Side-chain chemistry at an antibody interface with ribosomal protein uL14

The chemical problem at this site on large ribosomal subunit protein uL14 is that it offers little greasy surface to bury. It is mostly loops, with a short helical stretch, where small and polar residues sit among charges of both signs. A binder, here an antibody Fv, has to compensate for the water it strips from those groups. All structures and binding changes below are computed, and none has been checked by measurement.

Target sequence: MSKRGRGGASGAKFRISLGLPVGAVMNCADNTGAKNLFVIAVSGIKGRLNRLPSAGVGDMFVASVKKGKPELRKKVLQAVVVRQRKQYRRIDGSSIYFEDNAGVIVNNKGEMKGSAITGPVTKECADLWPRIASNAGSIA

Starting Fv: VH: QVQLVQSGAEVKKPGASVKVSCKASGYTFTDFQIHWVRQAPGQGLEWMGFIQPGQGITKYNEKFKGKATMTSDTSASTAYMELSSLRSDDTAVYYCARNLQFSKAMAYWGQGTTVTVSS VL: DIVMTQSPSTLSASVGDRVTITCKASQSVSSFLAWYQQKPGKAPKLLISDATTLQSGVPSRFSGSGSGTEFTLTISSLQPDDFATYFCQQQYDRPWTFGQGTKLEIK

This is the structural model for those sequences.
């Protein structure tokens, strides 16, 4: 389920900061013909009272396409976040952020619909999603 | 209508290089991948790799790393594959192909370029 | 690399026959499998994408089935135009390997 649904397992909170709430729009980094992805819902634990669910790198979400090929623009799809602009701390103590927010379209098993990814895939995403990692040109 | 037109047949000596071109038309060149597939005489099909034009992303079949170099010229809507240090076992027909809109399957194929390597 | 094994390697049949060509993967390729037809001197032609999806302009006598490791291409009633070589290709893990081909010959 969502890694953001629980507090950290260690004495430090190793959860990452979430950059993409419901309603956010991000780039589509795959080569399916979708230009962007709109967050409809975040997969996993239901939202809390007075809170919208948010997604971060490595999270699966329900998406629609607002720009791109006509056949994609009216579909409800599943996607995974591969990059986020919002800074987060890694387990080694370093902090990182990316130039954009981006996701890739997947099926229920996390298998990509596309065959290439533009730009780097975060290590966090690659570790969770082997099928995405196999299509990455670089892992940061 | 989608078209891929490849450069003509080449006869080369061992040790030479050859650069095969694949000119695309009828679609937005940077929206799709160009794959390269070889077929040795009397043999089956062998996937060599693909290029995503405009972004310079390439993925090679490991068998052809160091042998094949895939490039593109987005202003000319043309993909290229260069084969270096040719050997007689590089003799084959080389195809370029473009994937479908919603699938990884290769729906549009060039006519093929025969490369013959002989001493 | 995922090995794709087609059977039979050669198939003799008559016009009007129903034929089935099988393709077995050395590991699961989910539904990421395509079928191609190739005639001598010509480029391959896509028949089926994603195991079961018939390509536009391909006659309805062609159908694909299967998932995981075993896939079939069926031609319900052979026509003279169908005598060719058929290839499967997996698109799950790179390199995206083809089967060795099935030559369909007139009996």

Numbering is sequential along each chain rather than by an antibody scheme. Each design is compared with the parent sequence, meaning the best one so far.

When light-chain Y92R is applied, contact with the target is predicted to weaken sharply. The CDR-L3 tyrosine lies against target E111 and R131, and its backbone hydrogen bonds to R131. The variant has no reliable modelled pose, but losing the ring probably removes useful packing, and a positive charge beside R131 may add to the cost.

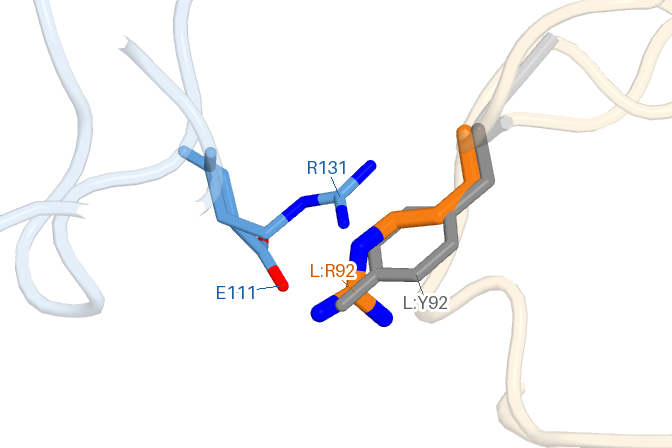
Light-chain Y92R beside target E111 and R131, with the old side chain gray, the new one orange and target residues blue. Throughout, dashed lines are the polar contacts of just the one model drawn; the discussion ignores those that don't recur across predictions.

Provided heavy-chain F50M is present, the binder's hold is expected to loosen. The CDR-H2 phenylalanine rests on target A116, whereas methionine finds no lasting partner. Elsewhere, heavy-chain F32 leaves target K69, and heavy-chain F102 picks up target T32 but loses its packing on E71 and its backbone hydrogen bond to K113. The rigid ring may help seat the neighbouring loops.

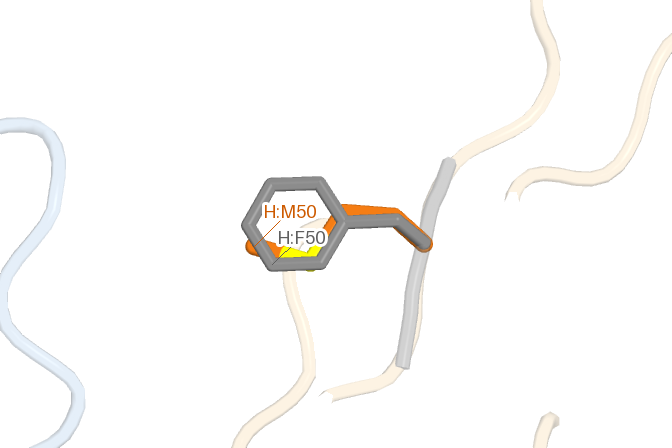
Heavy-chain F50M, with no target residue near enough to draw.

If you make heavy-chain Q52D + light-chain Y92T, predicted binding goes far down. In the parent sequence, the CDR-H2 glutamine hydrogen bonds to target N31, and the tyrosine covers target E111 and R131. Both replacements are shorter and might fail to reach, but there is no trustworthy pose, and the loss cannot be assigned to either swap.

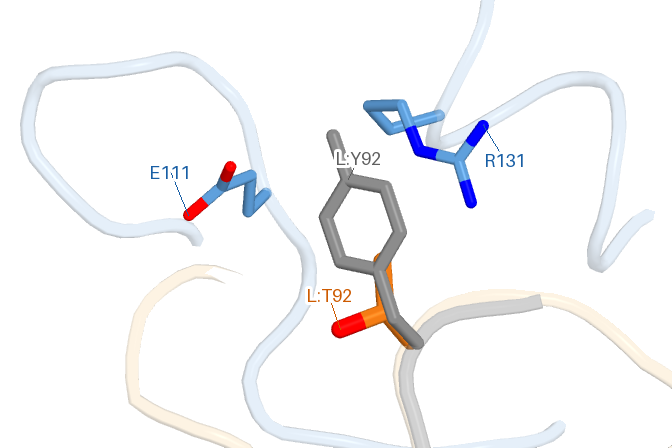
Light-chain Y92T with target E111 and R131.

The next design, light-chain R94S, hurts computed binding. This CDR-L3 arginine hydrogen bonds to target N135 and the backbone of S134. Where the variant sits is uncertain, though serine is plausibly too short to reach that helical stretch in the same way.

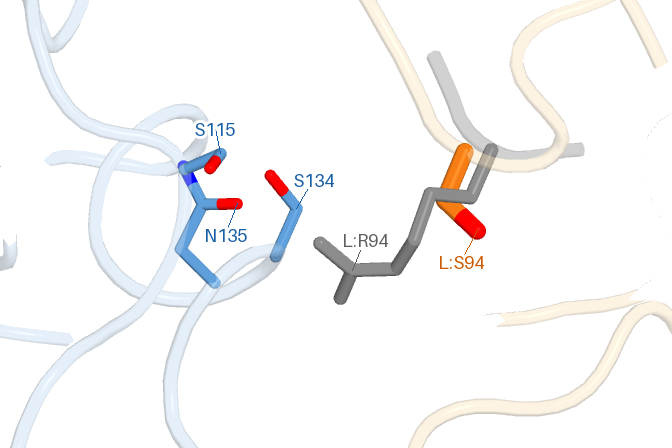
Light-chain R94S with target S115, S134 and N135.

With heavy-chain Q52I, modelled binding deteriorates greatly versus the parent sequence. Isoleucine's branched hydrocarbon cannot replace the glutamine's hydrogen bond to target N31. No dependable pose emerges, so a need for a polar group with glutamine's reach is only an inference.

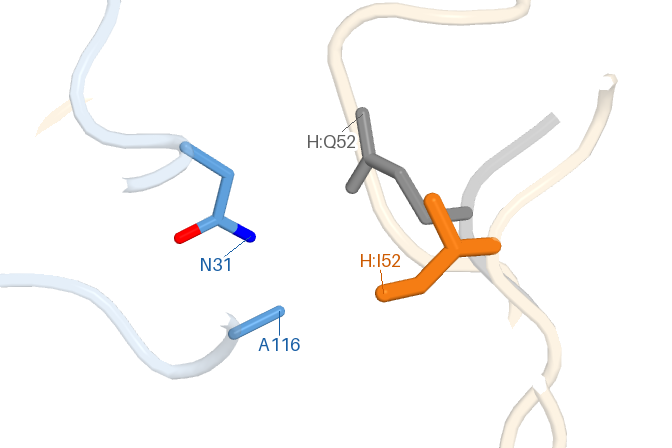
Heavy-chain Q52I with target N31 and A116.

Heavy-chain Q33K + light-chain D93S is predicted to be very unfavorable for binding. The CDR-H1 glutamine hydrogen bonds to target S115, and the CDR-L3 aspartate forms a salt bridge with target R131. Serine cannot keep that charge pairing, which is one possible cause, but the complex is poorly defined and neither swap is tested alone.

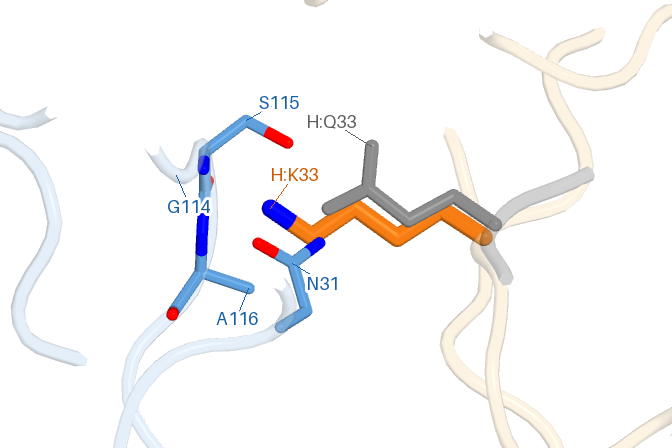
Heavy-chain Q33K with target N31, G114, S115 and A116.

When light-chain F32Y is applied, modelled contact with the target strengthens. The CDR-L1 phenylalanine only leans on target E111, while tyrosine hydrogen bonds to it. A hydroxyl suits a carboxylate better than a bare ring does, which probably contributes to the gain.

The pose also shifts. Heavy-chain Q52 trades target N31 for the backbone of I117, heavy-chain Q55 bonds to the backbone of target G119, and the backbone of heavy-chain D31 bonds to target N31. Heavy-chain F32 and F102 lose their packing on target K69 and E71, respectively. This design becomes the parent sequence.

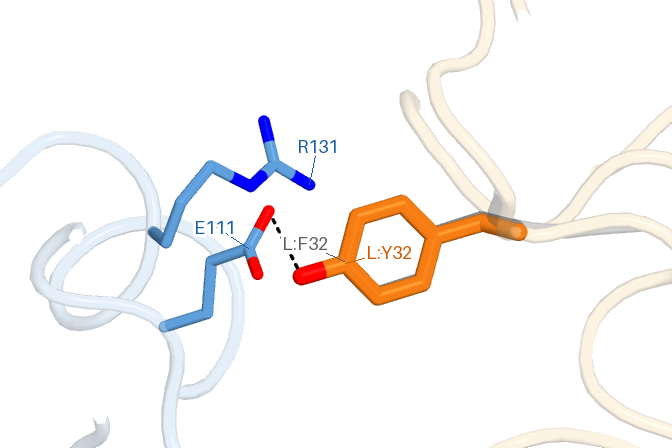
Light-chain F32Y with target E111 and R131.

With light-chain Y92D present, the binder's hold is expected to loosen drastically. In the shifted pose, the tyrosine still lies along target R131 and bonds to it through the backbone. Aspartate might look like a natural partner for arginine, yet this variant cannot be placed reliably. Since both charges fare badly here, the broad aromatic face is probably what matters.

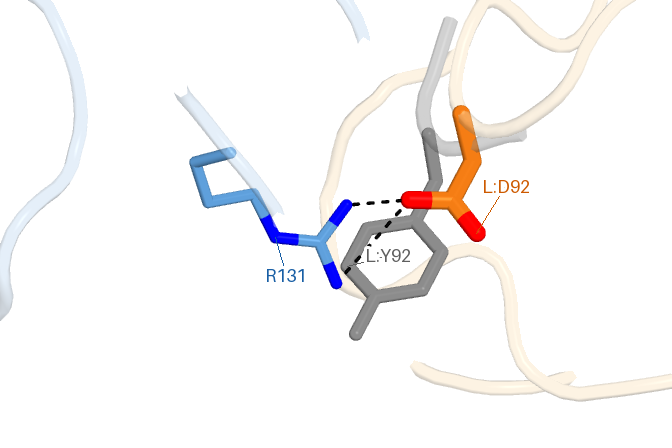
Light-chain Y92D with target R131.

If you make heavy-chain F102Y, predicted binding stays about where it is. Either ring at this CDR-H3 position sits against target T32 and K113. The hydroxyl adds a hydrogen bond to the T32 backbone, and heavy-chain Q101 gains one to target K69, but these may only repay the cost of displacing water. The parent sequence keeps phenylalanine.

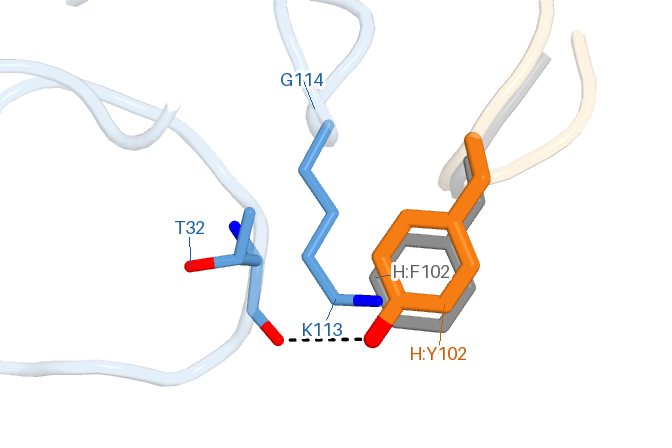
Heavy-chain F102Y with target T32, K113 and G114.

Evaluated at the same position, heavy-chain F102I hurts computed binding badly. Its contacts cannot be read with confidence, but a short, branched side chain presumably cannot span target T32 and K113 as the flat ring does. Hydrophobicity alone seems insufficient.

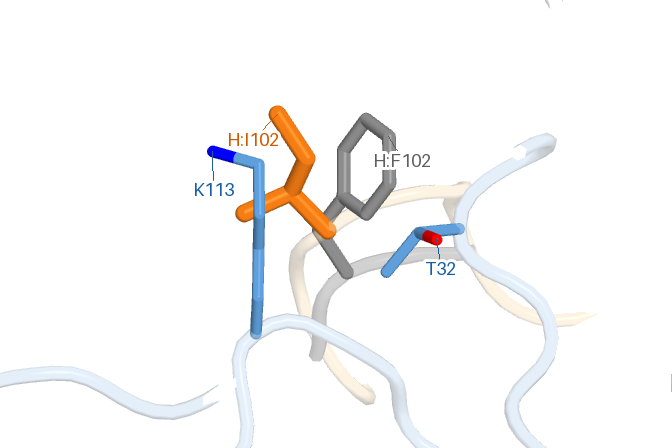
Heavy-chain F102I with target T32 and K113.

With heavy-chain F102K, modelled binding falls far below that of the parent sequence. The ring against target T32 and K113 is gone, and no convincing pose results. Repulsion from K113 could contribute, but the simplest reading of all the swaps here is that the position needs an aromatic ring.

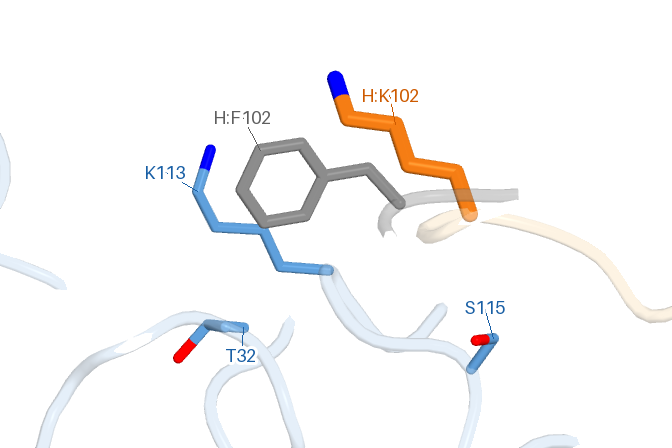
Heavy-chain F102K with target T32, K113 and S115.

Heavy-chain Q33R is predicted to be favorable for binding. In the current pose, glutamine only grazes target S115 and A116. Arginine lies across A116 and hydrogen bonds to both the side chain and backbone of target N135, apparently outweighing a lost bond between heavy-chain N99 and target S115. Its length and branched set of donors probably suit this spot. The earlier lysine came with another swap and a different parent sequence, so it is not a clean comparison. Q33R is carried forward.

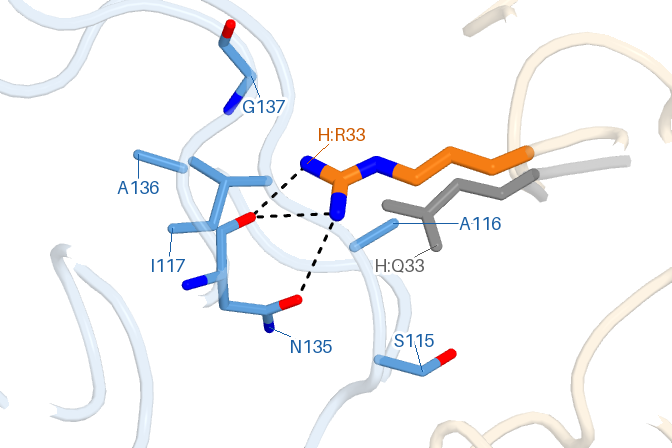
Heavy-chain Q33R with target residues including S115, A116 and N135.

When heavy-chain S103R is applied, contact with the target is expected to weaken severely. This CDR-H3 serine just brushes target S115, so lost contacts do not explain the drop, and the variant's placement is unresolved. There may be no room for a large, charged side chain.

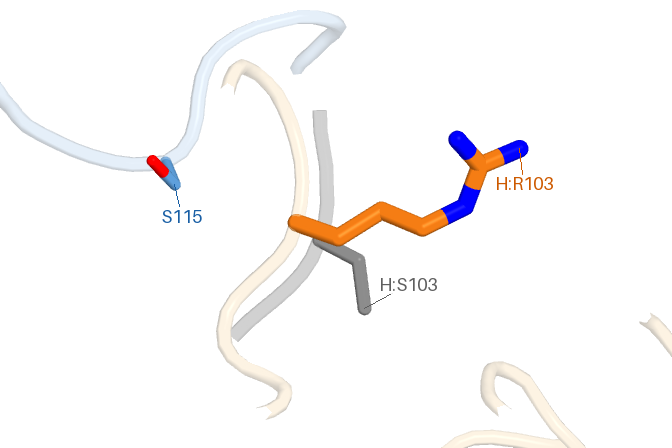
Heavy-chain S103R with target S115.

Provided heavy-chain D31H is present, the predicted hold loosens a great deal. The CDR-H1 aspartate pairs with target K35 in the starting design, but in the parent sequence it only bonds to target N31 through its backbone. Histidine could in principle do the same, and with no credible pose for the variant, the contacts leave this result unexplained.

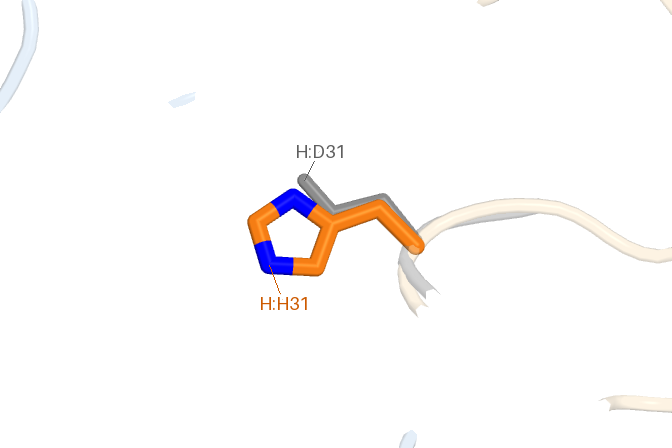
Heavy-chain D31H, with no target residue within drawing range.

If you make heavy-chain I57V + light-chain W96Y, predicted binding goes up. In CDR-H2, valine rests on target G137 just as isoleucine does. In CDR-L3, the tryptophan has no consistent contact in the parent sequence, and tyrosine only skims target S134. Heavy-chain N99 regains its hydrogen bond to target S115, and light-chain D93 adds one to target S134. Smaller side chains may let these neighbours settle closer, though neither swap can be credited separately. Both are kept.

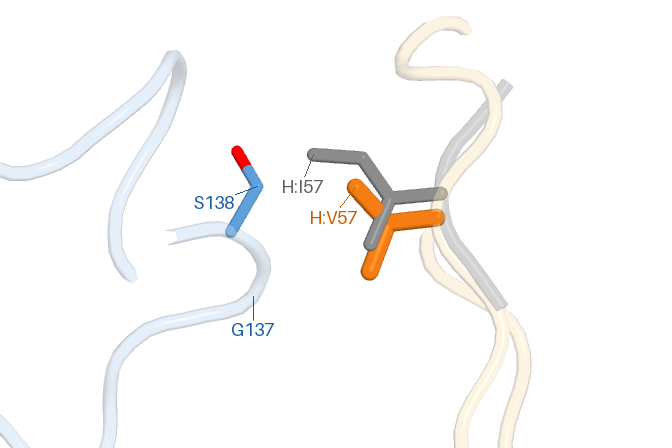
Heavy-chain I57V with target G137 and S138.

The best design overall carries heavy-chain Q33R + I57V and light-chain F32Y + W96Y. It is predicted to bind far better than the start, and its interface is modelled with confidence.

Final Fv: VH: QVQLVQSGAEVKKPGASVKVSCKASGYTFTDFRIHWVRQAPGQGLEWMGFIQPGQGVTKYNEKFKGKATMTSDTSASTAYMELSSLRSDDTAVYYCARNLQFSKAMAYWGQGTTVTVSS VL: DIVMTQSPSTLSASVGDRVTITCKASQSVSSYLAWYQQKPGKAPKLLISDATTLQSGVPSRFSGSGSGTEFTLTISSLQPDDFATYFCQQQYDRPYTFGQGTKLEIK

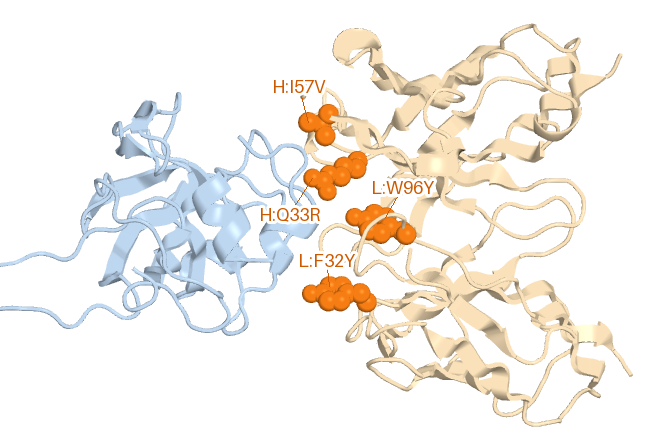
The whole final complex, with the target pale blue, the binder pale orange and side chains that differ from the start as orange spheres.

Against this target, the predictions favor aromatic rings supported by well-placed hydrogen bonds. That means tyrosine at light-chain 92 against target R131, phenylalanine or tyrosine at heavy-chain 102 against target T32 and K113, and tyrosine at light-chain 32 to bond with target E111. Phenylalanine is also preferred over methionine at heavy-chain 50.

On the polar side, they favor long donors: arginine at heavy-chain 33 for target N135, arginine at light-chain 94 for the target S134 backbone, and glutamine at heavy-chain 52 for the target I117 backbone. Light-chain D93 keeps its salt bridge to target R131, although its contribution is not isolated, and the smaller heavy-chain V57 and light-chain Y96 are favored as a pair. The predictions argue against trading the key rings for charged or aliphatic side chains, shortening the long donors, or putting arginine at heavy-chain 103 or histidine at heavy-chain 31.